# Side-chain replacements in a minibinder against YbjK

The target was the DNA-binding transcriptional regulator YbjK from Rhodococcus.

Target sequence: MARGPRERRAVTLADRRSRRAAPPGEHDVVLVLATVSVIARDGLRGLTVRAVAEEAGVPGDAVLRSFASTDALVDAALRYALDKSAGVFADLADGASLDNFVEHLTDLVARDPDLQVFQYELMLESRRTPRLDPHVKLLYATYIEATSQALTRLGITADEDLTLLVYSAIEGFIMHQLVAKDRPATERAIERLRRILSTAR

Starting minibinder, 86 residues: MSEKEETIFLIKTIIEAVEKISDGDSEELKKIVKKLKKYKKSDVSDKALKVLKIIRKNLKKKILYGPSKKRIIYLLKLALENAERS

The predicted pose of the binder on its target:
């Protein structure tokens, strides 16, 4: 069994052992969200126990009692982000309409841009910080699998290449929403994509 | 009252208010959050206002993720400890 990045596999969140971080409810979600905010604002290089403590308004030793290291903070913040994103896709799988899915996804980005920015910071940082590779592979695998499930729910038969195409398009729309702050454009783009996919069936 | 003493007083007042709320009563917690939002720069020192904004943000998160009275009081006591050390 390997150390640190332990046996986190790229395929699913369920395949991972959560030895370094408890679920957010057990370690107080406030510290997890403070970690997200620090990374979204200052990048991974700005992440320290002190920065998290200042963001959360608590003493530094209280942070250390909940999380043994900044790696544990990153792990917990990543699990939180994936859980929130998976919830939007689970709602679609559980019978929510495509309109509800689009609204929930674009609303999540509008209300909590730090959550998305945090993930982009980790993705880009992994280019020069190899220990992040398993985390970034897990992010992509999770979102690609979620996209595949959403396509199936909509009655669209998709191979891996079409799934990647759809995921990449949605990701590009979300990035544009973050920069241009044009939520209606994102909503229109996703609906246009749906029509294209329905026509090509 | 010094900025430190004012901050400590305000945190203790919030703790007392939360202690009176029934466990899991998110509607009463929402009322506290709303009152904290109303503080302006003319009402309190800059230091106290910064702390109140952090407490308000933290309480909103606790309401979203299952408010436990014991855990909320613990969080507020950490904020109090932080203010006492400053």
């Amino acid at each position: 069994m390997a150390r640190g990045p332990r046996e986190r596999r790229a395929v699913t969140l369920a395949d991972r052992r959560s030895r370094r971080a408890a679920p957010p409810g057990e370690h107080d979600v406030v510290l997890v969200l403070a970690t997200v905010s620090v990374i979204a604002r200052d990048g991974l290089r700005g992440l320290t126990v002190r920065a998290v403590a200042e963001e959360a308004g608590v003493p530094g030793d209280a942070v250390l009692r909940s999380f043994a290291s900044t790696d544990a903070l990153v792990d917990a913040a990543l699990r939180y982000a994936l859980d929130k994103s998976a919830g939007v896709f689970a709602d679609l799988a559980d019978g929510a309409s495509l309109d509800n899915f689009v609204e929930h996804l674009t609303d999540l980005v509008a209300r909590d841009p730090d959550l998305q920015v945090f993930q982009y910071e980790l993705m880009l940082e992994s280019r020069r910080t190899p220990r992040l590779d398993p985390h970034v592979k897990l992010l992509y695998a999770t979102y690609i699998e979620a996209t595949s499930q959403a396509l199936t729910r909509l009655g669209i038969t998709a191979d891996e290449d079409l799934t990647l195409l759809v995921y990449s398009a949605i990701e590009g729309f979300i990035m544009h929403q973050l920069v241009a702050k044009d939520r209606p454009a994102t909503e229109r783009a996703i609906e246009r994509l749906r029509r294209i996919l329905s026509t090509a069936r | 009252m010094s900025e430190k003493e004012e901050t400590i007083f305000l945190i203790k007042t919030i703790i007392e208010a939360v202690e009176k709320i029934s466990d899991g009563d998110s509607e009463e917690l929402k009322k506290i959050v709303k009152k904290l939002k109303k503080y302006k720069k003319s009402d309190v020192s800059d230091k106290a206002l910064k702390v109140l904004k952090i407490i308000r943000k933290n309480l909103k998160k606790k309401i979203l993720y299952g408010p436990s009275k014991k855990r909320i009081i613990y969080l507020l006591k950490l904020a109090l400890e932080n203010a006492e050390r400053s």

All structures and effects on binding described here were computational predictions rather than measurements.

## 1. R71H+N82L

R71H+N82L gave a much worse predicted binder than the starting design. In binder helix 4, N82 had rested against target G57, V58 and P59, whereas R71 only grazed target G25 and E26. The candidate could not be placed reliably. Leucine may have suited the loop's polar backbone poorly, but neither replacement was tested alone.

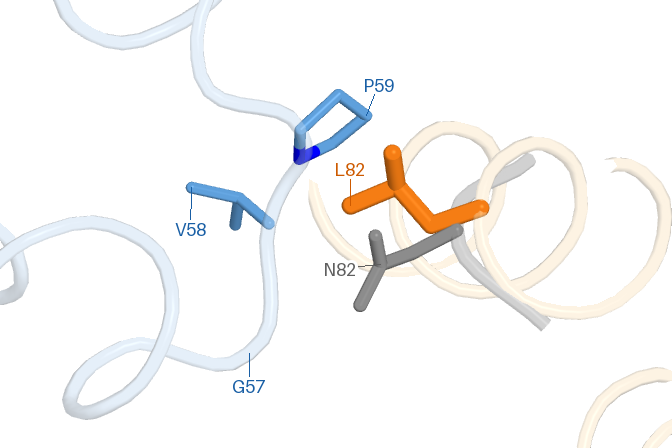
N82L overlaid on the earlier pose near target G57, V58 and P59, with the old side chain gray, the new one orange and target residues blue. Here and below, any dashes link polar atoms that lie close in one sampled model; the description keeps to bonds found in a majority of the models.

## 2. R85I

Against the target, the R85I variant was predicted to perform far worse than the starting design. R85, in binder helix 4, had touched target P59 and formed a salt bridge with target D61. Isoleucine cannot pair with an acid, which may explain why no dependable binding mode emerged.

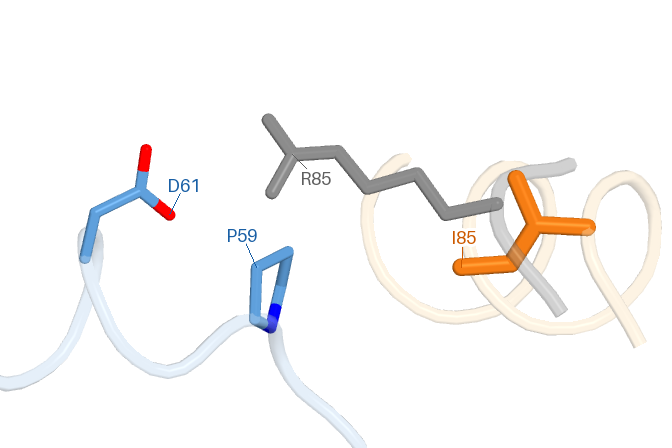
R85I overlaid on the earlier pose near target P59 and D61.

## 3. K57L

With K57L, the binder was expected to bind much less avidly. Leucine removed the charge that had linked binder helix 3 to target E55, and the modelled complex became uncertain, suggesting that this salt bridge helped position the helix.

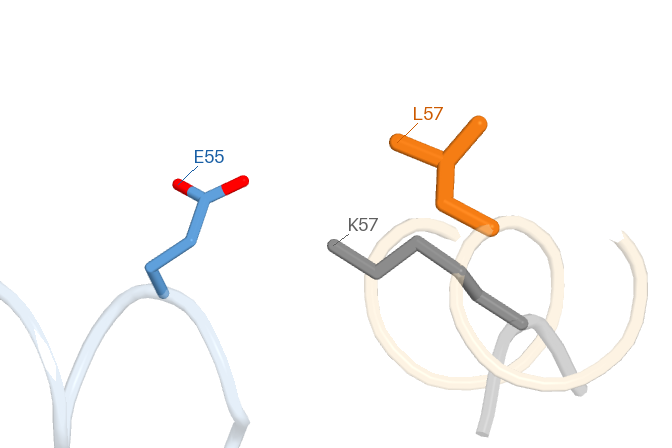
K57L beside target E55.

## 4. K62Y

Variant K62Y was predicted to enhance affinity and was carried forward. In binder helix 3, lysine had paired with target D28 and touched target V30. Tyrosine gave up the salt bridge but covered both V29 and V30, a nonpolar patch that plausibly preferred a ring. Binder L64 and Y65 also gained contacts with target R111 and L108, respectively.

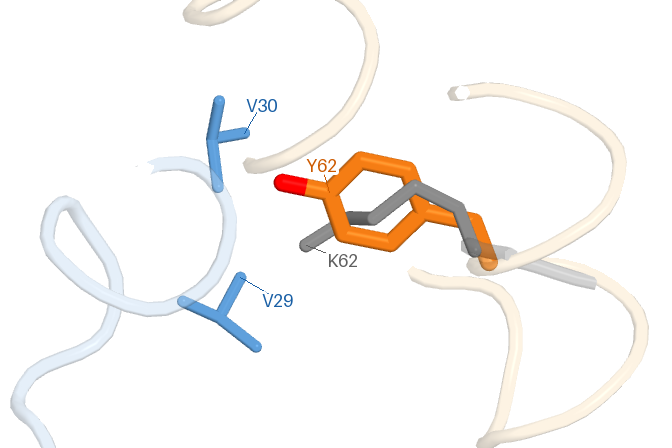
K62Y near target V29 and V30, with the old binder overlaid on the new pose.

## 5. I54L+Y65N

I54L+Y65N produced a much worse predicted binder than the best design so far. In binder helix 3, I54 had been peripheral, but Y65 had nestled among target L33, Y80, K84, L108 and D112, hydrogen-bonding to the last. No convincing complex formed. Losing the ring seemed the likelier cause, although the replacements were not separated.

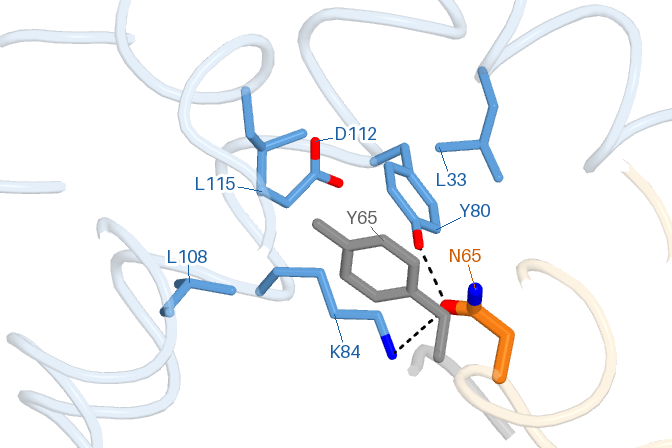
Y65N among target L33, Y80, K84, L108, D112 and L115.

## 6. Y65F

In the predictions, the Y65F variant performed worse than the best design so far. Phenylalanine retained contact with target L33, L108 and D112, but lost Y80, K84 and the hydrogen bond to D112. Binder L78 also parted from target A62. The tyrosine hydroxyl thus appeared to contribute something beyond the ring's packing.

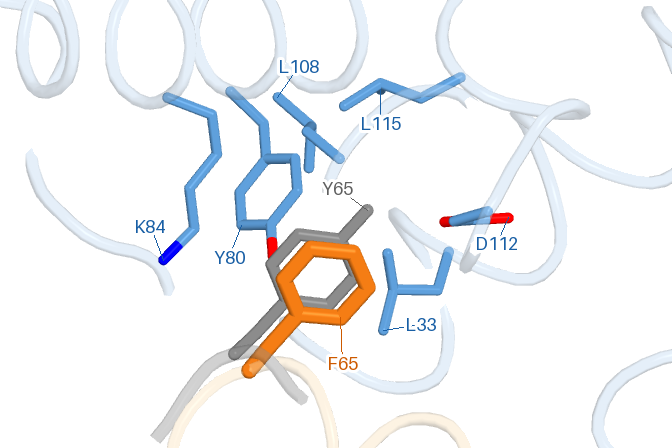
Y65F among target L33, Y80, K84, L108, D112 and L115.

## 7. Y65L+E81S

With Y65L+E81S, the binder was expected to hold the target far less tightly. Binder E81 had touched target P59 near the like-charged D61, so serine might have eased repulsion. Any such relief was probably outweighed by losing the ring and hydroxyl of binder Y65, but the candidate yielded no trustworthy arrangement to inspect.

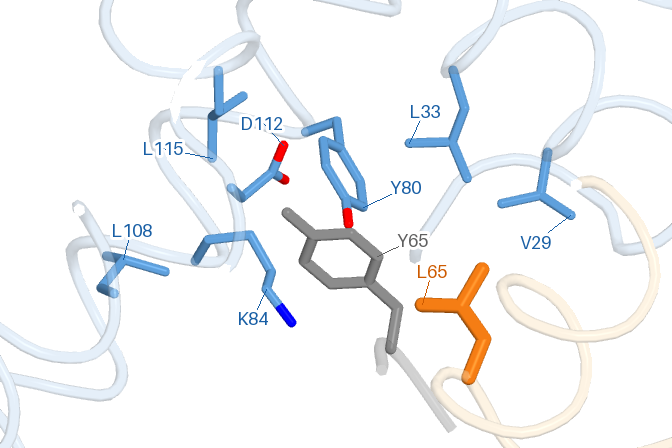
Y65L among target V29, L33, Y80, K84, L108, D112 and L115.

## 8. L78Y

Variant L78Y was computed to lower affinity sharply. L78, in binder helix 4, had fitted against target V58 and A62. With tyrosine the binder's placement was unresolved, perhaps because the larger, polar-tipped ring did not fit this small nonpolar surface.

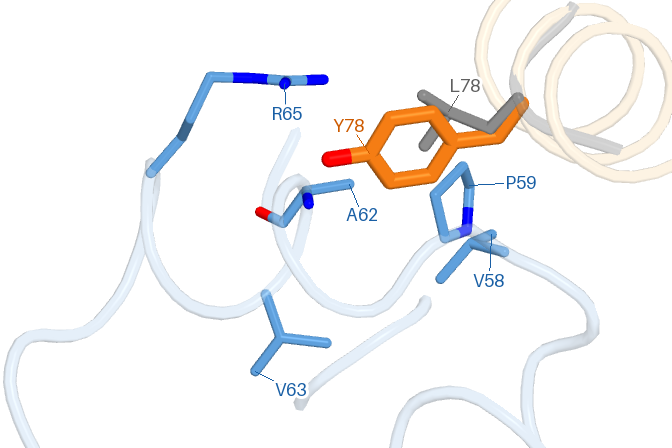
L78Y overlaid on the earlier pose near target V58, P59, A62, V63 and R65.

## 9. L75W+A79V

L75W+A79V gave a much better predicted binder, and both replacements were kept alongside K62Y. In binder helix 4, W75 preserved leucine's contact with target V30 and added a hydrogen bond to the target A56 backbone, which a leucine side chain cannot make. V79, like alanine, only brushed the target around G57.

Binder N82 gained a hydrogen bond to the target G57 backbone, while binder N58 switched its backbone partner from target A56 to E55. Tryptophan's combination of packing and hydrogen bonding was a plausible explanation, but the gain belonged to the pair.

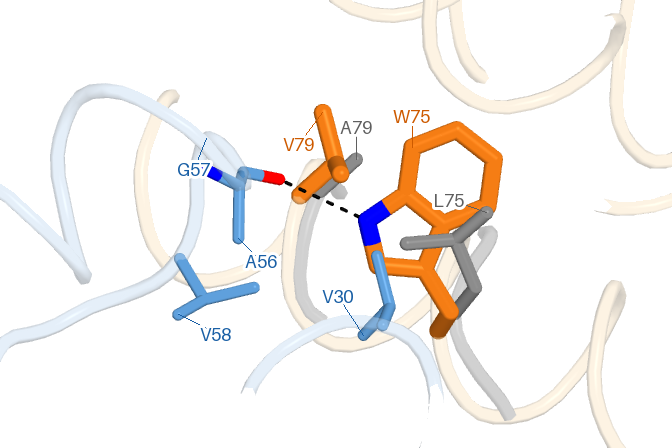
L75W+A79V near target V30, A56, G57 and V58.

## 10. R71H+V79S

Against the target, the R71H+V79S variant was predicted to fare far worse than the best design so far. Histidine, like arginine, hydrogen-bonded to target E26, and it also touched target H27. Binder S79 bonded to the target G57 backbone, while binder N82 lost its bond there and binder N58 returned to target A56. This rearrangement may have cost more than the new contacts supplied.

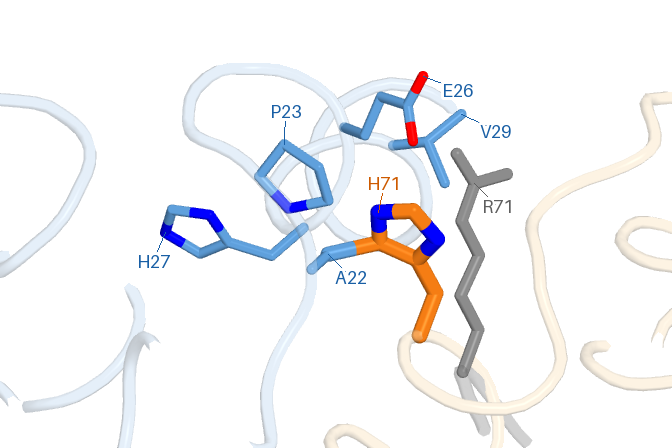
R71H near target A22, P23, E26, H27 and V29.

## 11. Y62R+L78K

With Y62R+L78K, the binder was expected to bind much less avidly. R62 scarcely reached target V30, where tyrosine had packed. K78 kept target V58, lost A62 and brought positive charge near target R65. The binder shifted and shed further contacts with target V30, L33 and Y80. Charged side chains seemed ill suited to these nonpolar patches, though either replacement could have dominated.

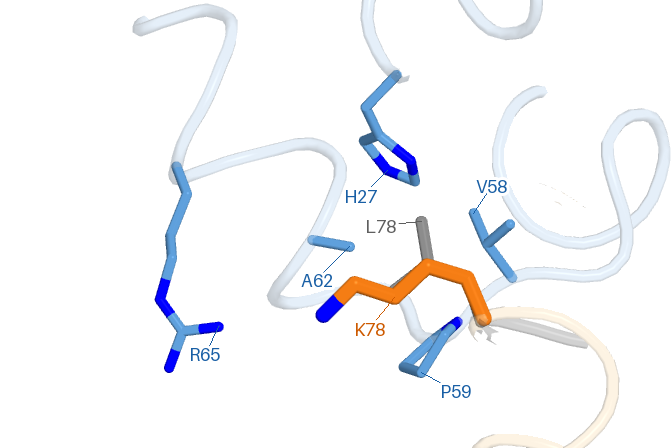
L78K near target H27, V58, P59, A62 and R65.

## 12. V79S

Variant V79S was predicted to be strongly affinity-lowering. Serine again bonded to the target G57 backbone, while binder N82 lost that bond and binder N58 lost its contacts with target E55 and V30. Serine therefore sufficed for a large loss without R71H, possibly by competing with N82 for the loop backbone.

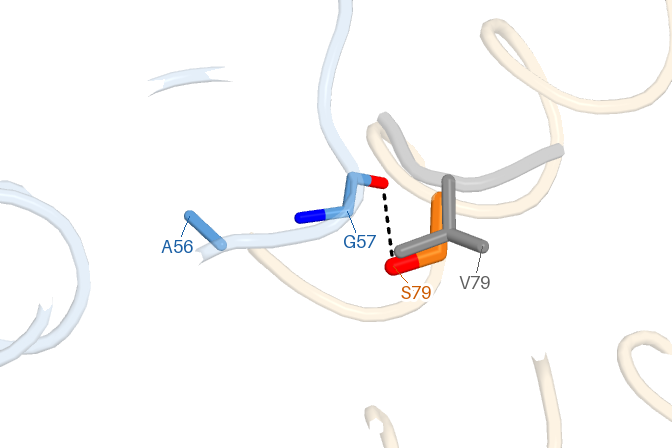
V79S beside target A56 and G57.

## 13. Y65R+R85H

Y65R+R85H yielded a worse predicted binder. R65 of the binder formed a salt bridge with target D112 and still touched L33 and Y80, but no longer K84 or L108. Binder H85 made no lasting contact, forfeiting target P59 and D61. Even with another salt bridge, between binder E81 and target R65, the gains apparently fell short of the losses.

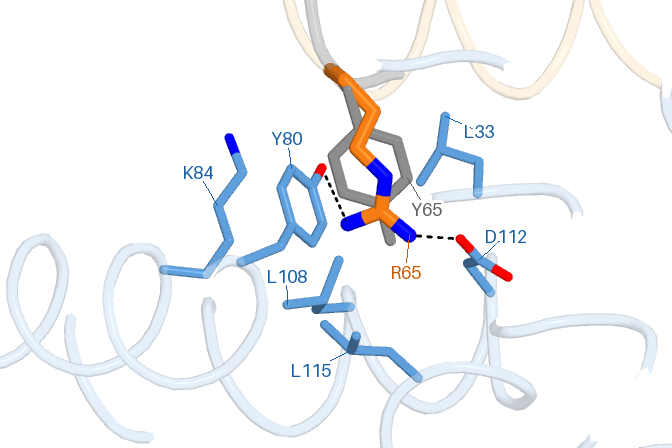
Y65R among target L33, Y80, K84, L108, D112 and L115.

## 14. L64R+Y74F

As modelled, the L64R+Y74F variant performed on par with the best design so far, and it was not retained. Binder L64 had lain against target R111 and D112. Arginine paired with target D107 but sat beside the positive R111, effects that may have cancelled. Binder F74 kept tyrosine's contact with target H27.

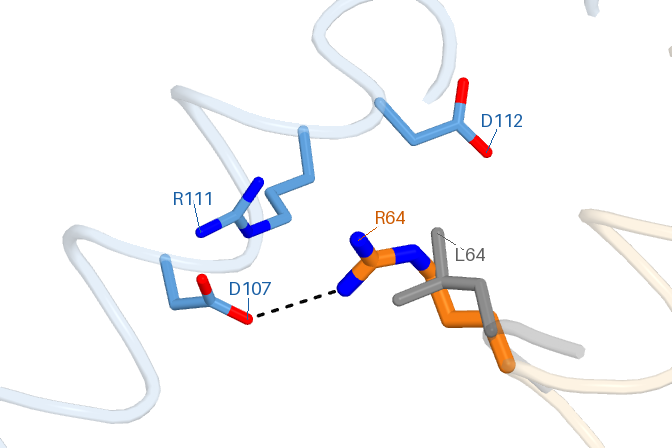
L64R near target D107, R111 and D112.

## 15. P67V+R71A

With P67V+R71A, the binder was expected to bind more avidly, and both replacements were kept. In a binder loop, V67 reached target V29, whereas proline had made no persistent contact. A71 still touched target E26 but lost arginine's hydrogen bond to its backbone. Binder Y62 gained target L33, although some packing elsewhere lapsed. The new nonpolar contacts may have driven the improvement, but neither replacement was isolated.

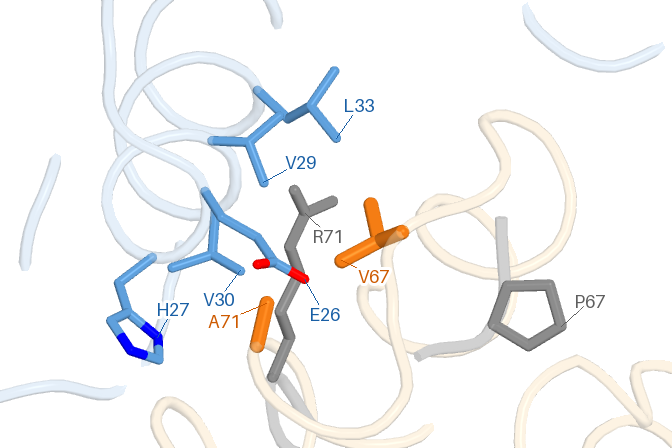
P67V+R71A near target E26, H27, V29, V30 and L33.

## 16. K70M+Y74D

Variant K70M+Y74D was predicted to leave affinity about the same and was not retained. Binder K70 had only skimmed target E26, and methionine found no regular partner. D74 lost most of tyrosine's contact with target H27, suggesting that this edge of the interface contributed little.

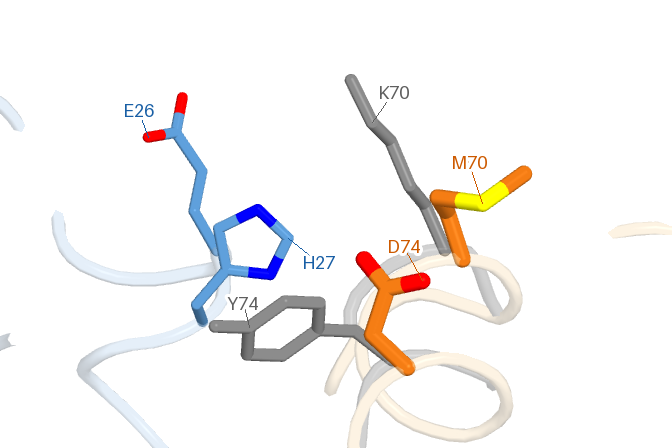
K70M+Y74D near target E26 and H27.

## The best design and what the predictions favored

Candidate 15 was best overall, carrying K62Y+P67V+R71A+L75W+A79V. It was predicted to bind far better than the starting design, with a confidently modelled interface.

Final sequence: MSEKEETIFLIKTIIEAVEKISDGDSEELKKIVKKLKKYKKSDVSDKALKVLKIIRKNLKKYILYGVSKKAIIYWLKLVLENAERS

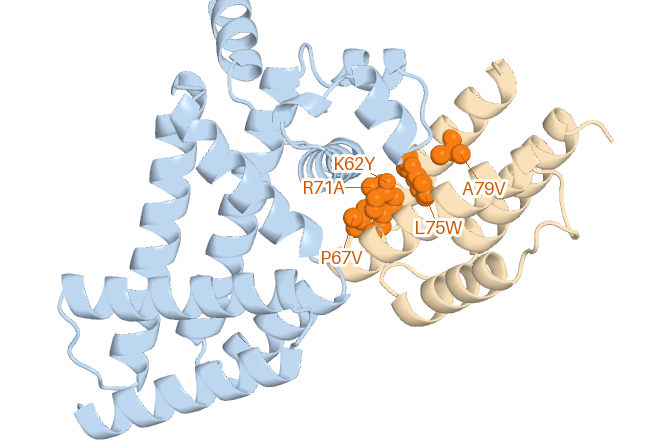
The final complex, with the target pale blue, the binder pale orange and side chains differing from the start as orange spheres.

On binder helix 3, the predictions favored lysine at 57 opposite target E55, an aromatic ring at 62 over target V30 and L33, and tyrosine at 65, packing against target L33 and L108 while bonding to D112. On helix 4, they favored leucine at 78 against target V58 and A62, asparagine at 82 along the target G57 backbone, and arginine at 85 opposite target D61. Binder W75 with V79, and V67 with A71, were favored as pairs, and support for N82 was indirect.

Binder positions 64, 70 and 74 appeared tolerant of the replacements tried. The predictions disfavored nonpolar substitutes for binder K57 or R85, every candidate that replaced Y65, added bulk or charge at 78, and serine at 79. Overall, they favored covering the target's nonpolar patches while preserving the flanking polar contacts, and a new hydrogen bond or salt bridge did not by itself ensure a gain.